# Antibody Fv mutations against a Vibrio ANR family transcriptional regulator

Target, an ANR family transcriptional regulator from Vibrio: MNSRKKTYLELAQKAVREERRRDWLEAANFWLGASQNAYGINLEWSKVRFDFCCIRYGIRPSTFSTHYFQEKGIRSPFTRF

Starting Fv, numbered sequentially along each chain: VH: QVQLVQSGAEVKKPGSSVKVSCKASGGTFRNLIVSWVRQAPGQGLEWMGWIIIAFGRTNYAQKFQGRVIITADESSNTAYMELNSLKSEDTAVYYCAKRSVYNADDDSDSSGNALFIWGQGTMVTVSS VL: DIVLTQTPLSLPVSLGDQASISCRSSQSLVSSGGSTSLHWYLQKPGQSPKLLIYKVSNRASGVPDRFSGSGSGTDFTLKISRVEAEDLGVYFCSQLDNLLRYTFGAGTKLELK

All structures and outcomes here are computed predictions, unverified by measurement.

## Heavy p.Ile52Val + light p.Ser35Asp

If heavy p.Ile52Val + light p.Ser35Asp is engineered into the starting baseline, the target is predicted to find it a looser partner. Heavy Ile52 (CDR-H2) rests against target Leu32 and Phe50, and light Ser35 (CDR-L1) hydrogen-bonds to target Asp23. The mutant has no reliable pose, but valine may underfill the hydrophobic contact and aspartate may repel Asp23.

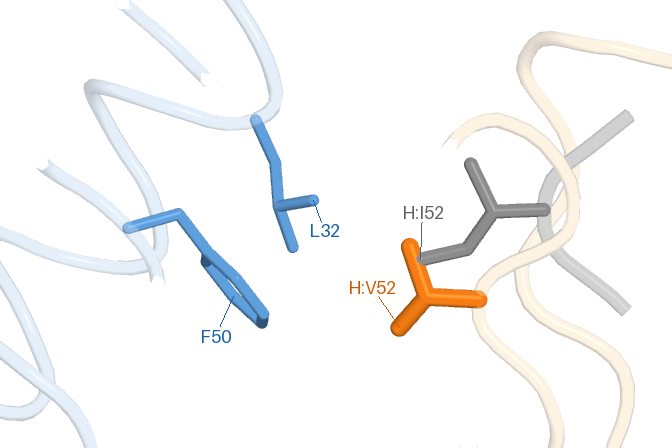
Heavy p.Ile52Val near target Leu32 and Phe50, with the old side chain gray, the new one orange and target residues blue. Throughout, dashed lines are the polar contacts of just the one model drawn; the text follows the consensus of the predictions, so the two can differ.

## Light p.Gly33Asp + p.Leu99Ile

The predicted outcome of light p.Gly33Asp + p.Leu99Ile is a loss of engagement. Light Gly33 (CDR-L1) grazes target Arg21, Arg22 and Asp23, and light Leu99 (CDR-L3) grazes target Gly58. The mutant cannot be placed confidently, and these faint contacts do not explain the loss.

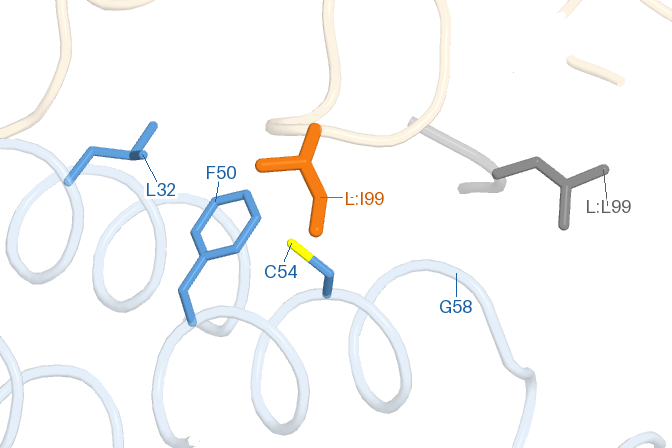
Light p.Leu99Ile, overlaid on the baseline pose, with target Cys54 and Gly58.

## Heavy p.Phe55Asn + p.Tyr102Gln

Should the binder carry heavy p.Phe55Asn + p.Tyr102Gln, its affinity is expected to fall sharply. Heavy Phe55 (CDR-H2) nestles among target Leu32, Ser35, Lys47 and Phe50. Heavy Tyr102 (CDR-H3) covers target Glu26, Asn29 and Phe30, hydrogen-bonding to Glu26. No dependable pose emerges, and smaller amides probably cannot replace these aromatic surfaces.

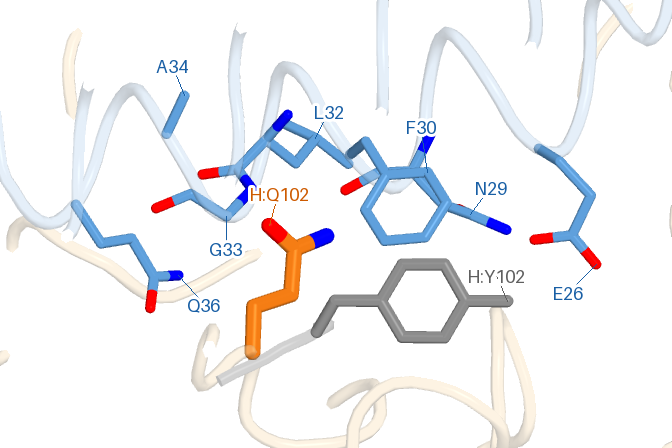
Heavy p.Tyr102Gln, overlaid on the baseline pose, with target Glu26, Asn29 and Phe30.

## Heavy p.Phe55Asp + light p.Gln27Glu

Heavy p.Phe55Asp + light p.Gln27Glu appears to hurt modelled binding severely. Light Gln27 (CDR-L1) has no lasting target contact, so suspicion falls on heavy position 55. The pose is uncertain, but burying a carboxylate beside target Leu32 and Phe50 would likely be costly.

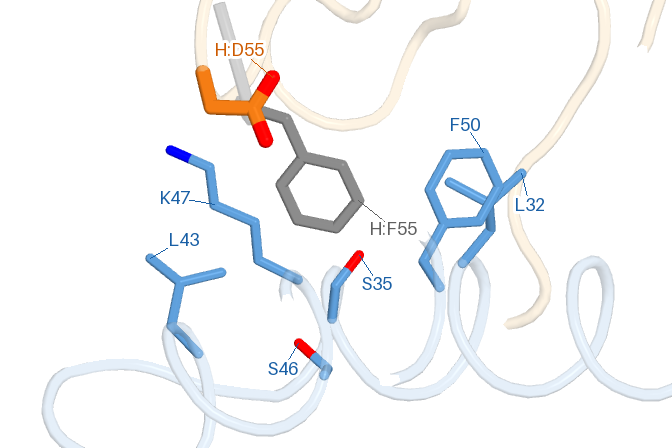
Heavy p.Phe55Asp, overlaid on the baseline pose, with target Leu32, Lys47 and Phe50.

## Heavy p.Phe55Val + p.Arg99Tyr

With heavy p.Phe55Val + p.Arg99Tyr, the Fv is predicted to be a much looser partner. Valine is hydrophobic but lacks the ring's reach, and tyrosine may not reproduce the hydrogen bond from heavy Arg99 (CDR-H3) to target Asn29. Without a trustworthy pose, both explanations remain tentative.

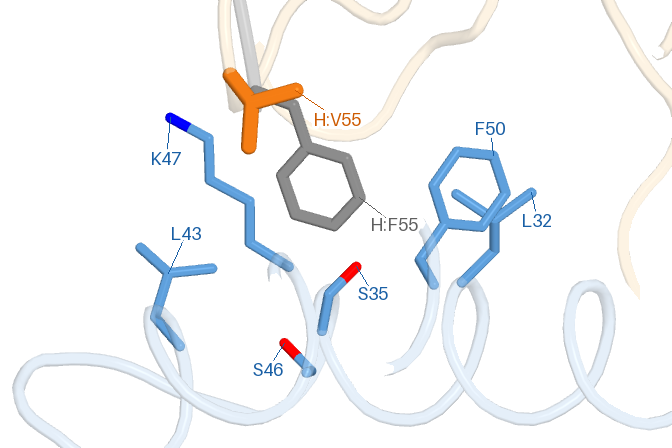
Heavy p.Phe55Val, overlaid on the baseline pose, with target Leu32, Ser35 and Phe50.

## Heavy p.Arg30Tyr + p.Phe55Glu

The computed result of heavy p.Arg30Tyr + p.Phe55Glu is a large loss of engagement. Heavy Arg30 (CDR-H1) hydrogen-bonds to the target Ala38 backbone but lies near the like-charged target Arg4. Any relief of that repulsion is probably outweighed by placing glutamate in the ring's hydrophobic site, although the pose is unresolved.

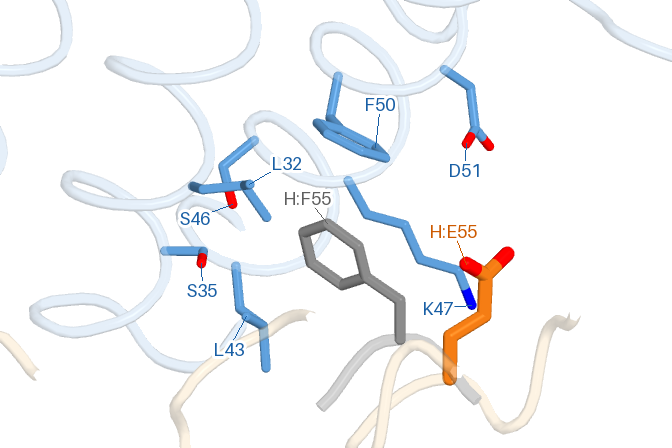
Heavy p.Phe55Glu, overlaid on the baseline pose, with target Lys47, Phe50 and Asp51.

## Heavy p.Ile33Arg + heavy p.Asn103Ser + light p.Leu100Ile

Should the binder carry these three mutations, its predicted affinity falls. Arginine at heavy 33 (CDR-H1) abandons target Leu32, plausibly a poor partner for a charge. Heavy 103 (CDR-H3) only brushes target Leu11 either way. Light 100 (CDR-L3) keeps target Tyr57 but exchanges Cys54 for Ile59 as the pose shifts. The starting Fv remains the baseline.

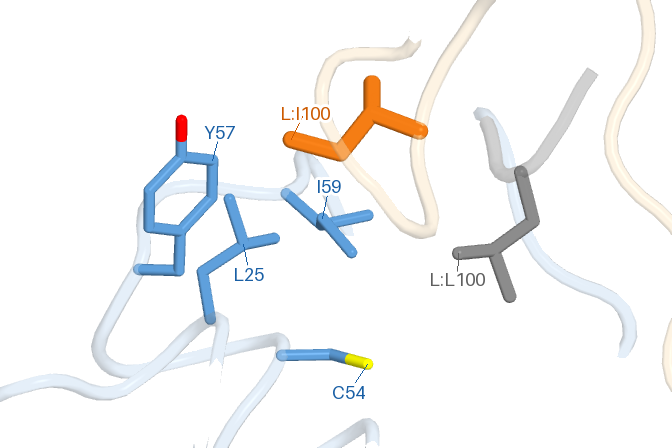
Light p.Leu100Ile with target Cys54, Tyr57 and Ile59.

## Light p.Ser32Pro + p.Ser37Tyr

Light p.Ser32Pro + p.Ser37Tyr appears to help modelled binding and becomes the baseline. In CDR-L1, proline trades a hydrogen bond to the target Arg22 backbone for packing against target Asp23. Where Ser37 hardly reaches target Leu25, tyrosine lies against Leu25 and Glu26 and hydrogen-bonds to the latter. Added surface and a stiffer loop may both contribute.

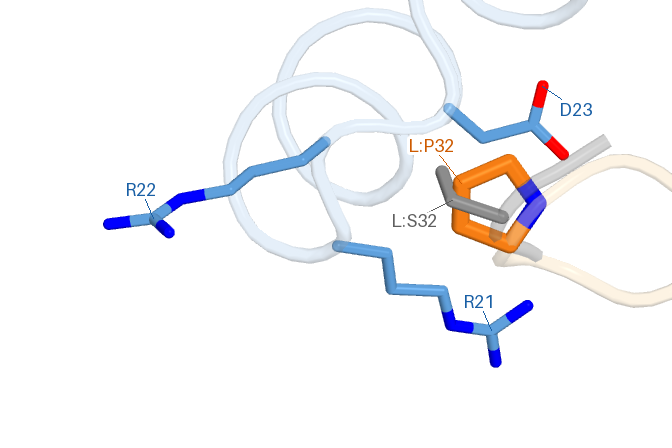
Light p.Ser32Pro with target Arg21, Arg22 and Asp23, the earlier binder overlaid on the new pose.

## Heavy p.Val101Pro + light p.Gly33Lys

If heavy p.Val101Pro + light p.Gly33Lys is introduced, the model predicts a looser partner. Light Lys33 trades a backbone hydrogen bond to target Asp23 for one to the Arg21 backbone and adds packing along that loop. However, heavy 101 (CDR-H3) leaves target Leu32 and Gln36, and heavy Asn31 and Tyr102 lose their hydrogen bonds. Proline may distort CDR-H3.

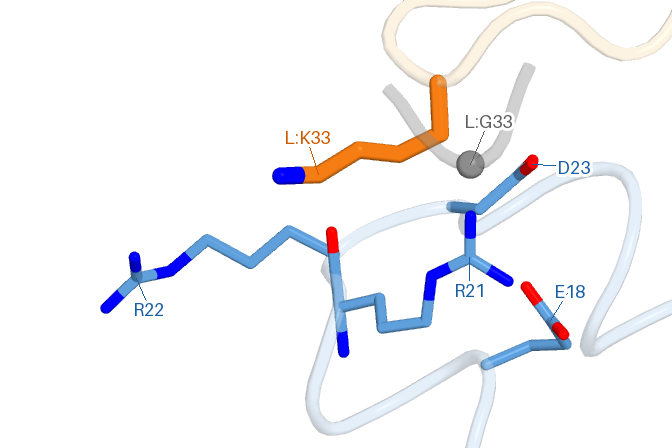
Light p.Gly33Lys with target Arg21, Arg22 and Asp23.

## Heavy p.Arg57Ile + light p.Asp97Phe

The predicted outcome of heavy p.Arg57Ile + light p.Asp97Phe is improved engagement, and both mutations join the baseline. Heavy 57 (CDR-H2) gives up a salt bridge to target Asp51, keeps Phe64 and gains Phe50. Light 97 (CDR-L3), formerly just touching target Tyr57, now bonds to it through the backbone and meets target Leu25. Hydrophobic contact seems to repay the lost charge pair.

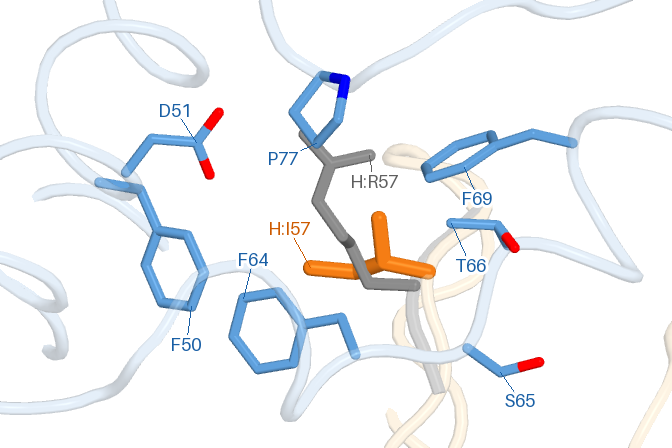
Heavy p.Arg57Ile with target Phe50, Asp51 and Phe64.

## Heavy p.Ile52Pro + light p.Leu99Glu

Should the binder carry heavy p.Ile52Pro + light p.Leu99Glu, its computed affinity drops steeply. Heavy 52 loses target Phe50, and light 99 loses target Leu25 while bringing a charge against Ile59. The pose shifts, and heavy Asn31 no longer hydrogen-bonds to target Gln36. A deformed CDR-H2 or a poorly solvated glutamate could be responsible.

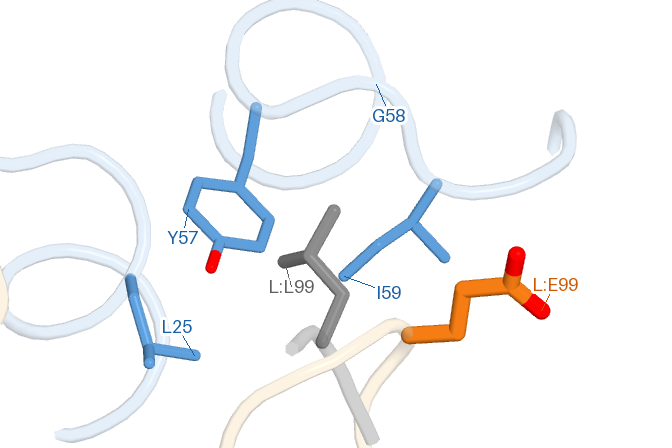
Light p.Leu99Glu with target Leu25 and Ile59.

## Heavy p.Phe55Met + light p.Pro32Asn

Heavy p.Phe55Met + light p.Pro32Asn appears to hurt predicted binding greatly. Methionine retains target Lys47 and Phe50 but misses Leu32, Ser35 and Ser46. Light Asn32 keeps target Asp23 and bonds to the Arg22 backbone, so the missing ring is the likelier cause, though proline's rigidity may also matter.

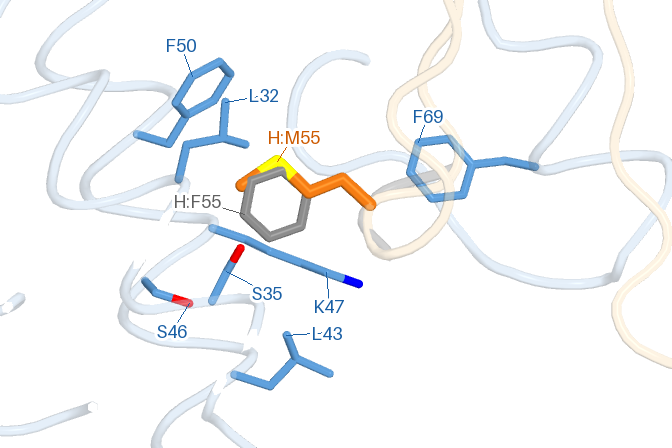
Heavy p.Phe55Met with target Leu32, Ser35, Lys47 and Phe50.

## Heavy p.Ile33Val + heavy p.Ala54Ile + light p.Leu99Asn

With these three mutations, the Fv is predicted to be a tighter partner and becomes the baseline. Heavy Ile54 (CDR-H2) reaches target Ser35 and Leu43, where alanine makes no stable contact, and heavy Val33 preserves the contact with target Leu32. Heavy Arg30 also gains target Tyr39. These additions may outweigh light 99 giving up its packing against target Leu25 and Ile59.

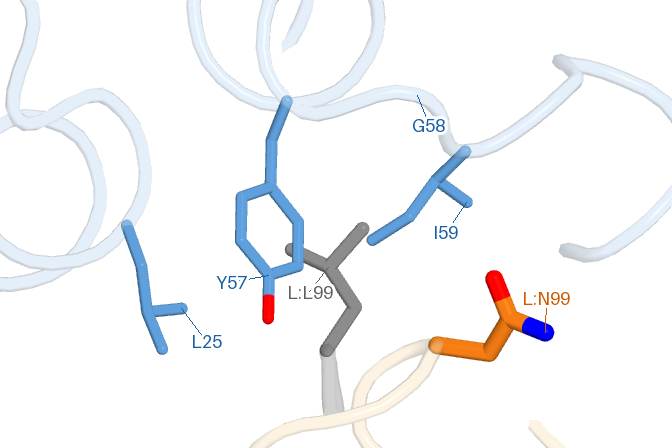
Light p.Leu99Asn with target Leu25, Tyr57, Gly58 and Ile59.

## Light p.Gly34Tyr + p.Phe97Arg

The modelled result of light p.Gly34Tyr + p.Phe97Arg is weaker engagement. Light Arg97 keeps the backbone hydrogen bond to target Tyr57. Light Tyr34 (CDR-L1) presses against target Asp23, which glycine only skims, while light Ser31 and Gly33 lose their hydrogen bonds to it. The bulky ring may unsettle this turn.

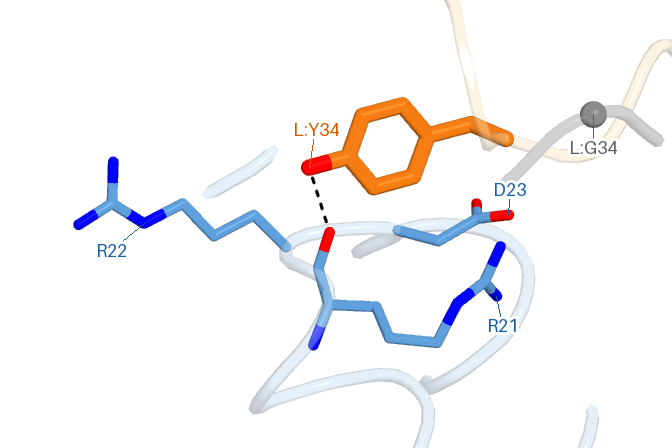
Light p.Gly34Tyr with target Arg21, Arg22 and Asp23.

## Heavy p.Val33Leu + p.Ile57Arg

Should the binder carry heavy p.Val33Leu + p.Ile57Arg, its affinity is expected to fall. Heavy Leu33 still meets target Leu32. Heavy Arg57 recovers the salt bridge to target Asp51 but approaches the positive Lys47, while heavy Trp50 and Asn59 lose target Phe64. Repulsion and poorer packing may outweigh the bridge.

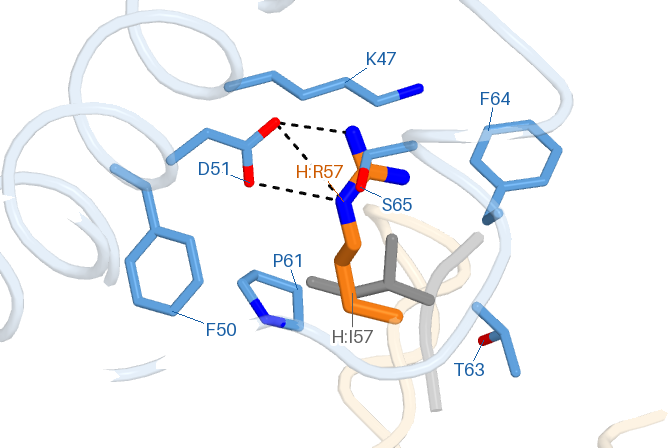
Heavy p.Ile57Arg with target Lys47, Asp51 and Phe64.

## Light p.Ser31Gly + p.Leu100Ile

Light p.Ser31Gly + p.Leu100Ile appears to hurt computed binding. Glycine removes the CDR-L1 hydroxyl that bonds to target Asp23. Light Ile100 keeps target Ile59 but loses Leu25 and Phe64, suggesting that leucine's branching fits better. Either change could account for the decline.

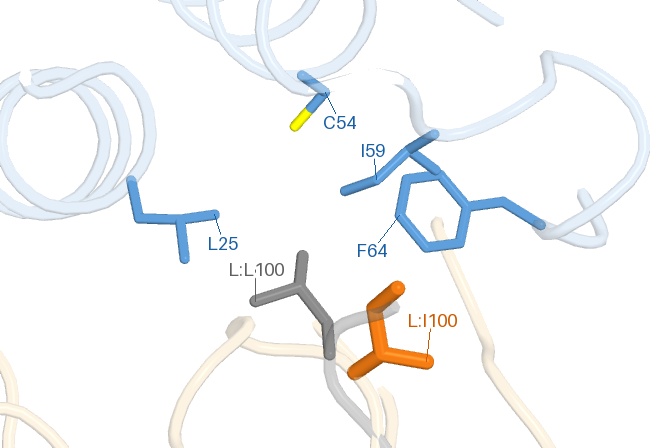
Light p.Leu100Ile with target Leu25, Ile59 and Phe64.

## Retained mutations and target preferences

The best design, predicted to bind far better than the start, carries heavy p.Ile33Val + p.Ala54Ile + p.Arg57Ile and light p.Ser32Pro + p.Ser37Tyr + p.Asp97Phe + p.Leu99Asn.

Its sequence: VH: QVQLVQSGAEVKKPGSSVKVSCKASGGTFRNLVVSWVRQAPGQGLEWMGWIIIIFGITNYAQKFQGRVIITADESSNTAYMELNSLKSEDTAVYYCAKRSVYNADDDSDSSGNALFIWGQGTMVTVSS VL: DIVLTQTPLSLPVSLGDQASISCRSSQSLVSPGGSTYLHWYLQKPGQSPKLLIYKVSNRASGVPDRFSGSGSGTDFTLKISRVEAEDLGVYFCSQLFNNLRYTFGAGTKLELK

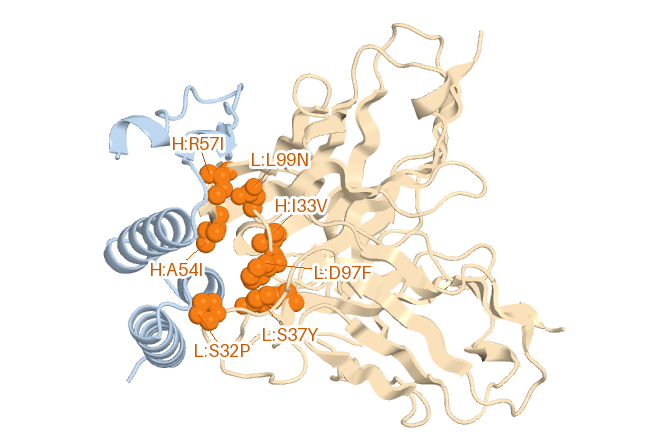
The final complex, with the target pale blue, the binder pale orange and side chains differing from the start as orange spheres.

Because mutations come in groups, individual preferences are inferences. The predictions favor a hydrophobic CDR-H2: Phe55 among target Leu32, Ser35, Lys47 and Phe50, with isoleucines at heavy 52, 54 and 57 against target Phe50, Leu43 and Phe64, respectively. Every design replacing heavy Phe55 fares far worse. In CDR-H3, they favor keeping Arg99 to bond with target Asn29, Val101 against target Leu32, and aromatic Tyr102 over target Glu26 and Phe30.

On the light chain, they favor hydrogen-bond donors facing the target's acids, with Ser31 at Asp23 and Tyr37 at Glu26, which also pairs with light Lys55. Light Pro32, Phe97 and Leu100 are the preferred nonpolar residues. The predictions disfavor proline at heavy 52 or 101, charge at heavy 33, 55 or 57, isoleucine at light 100, and charged or bulky replacements for light Gly33 and Gly34.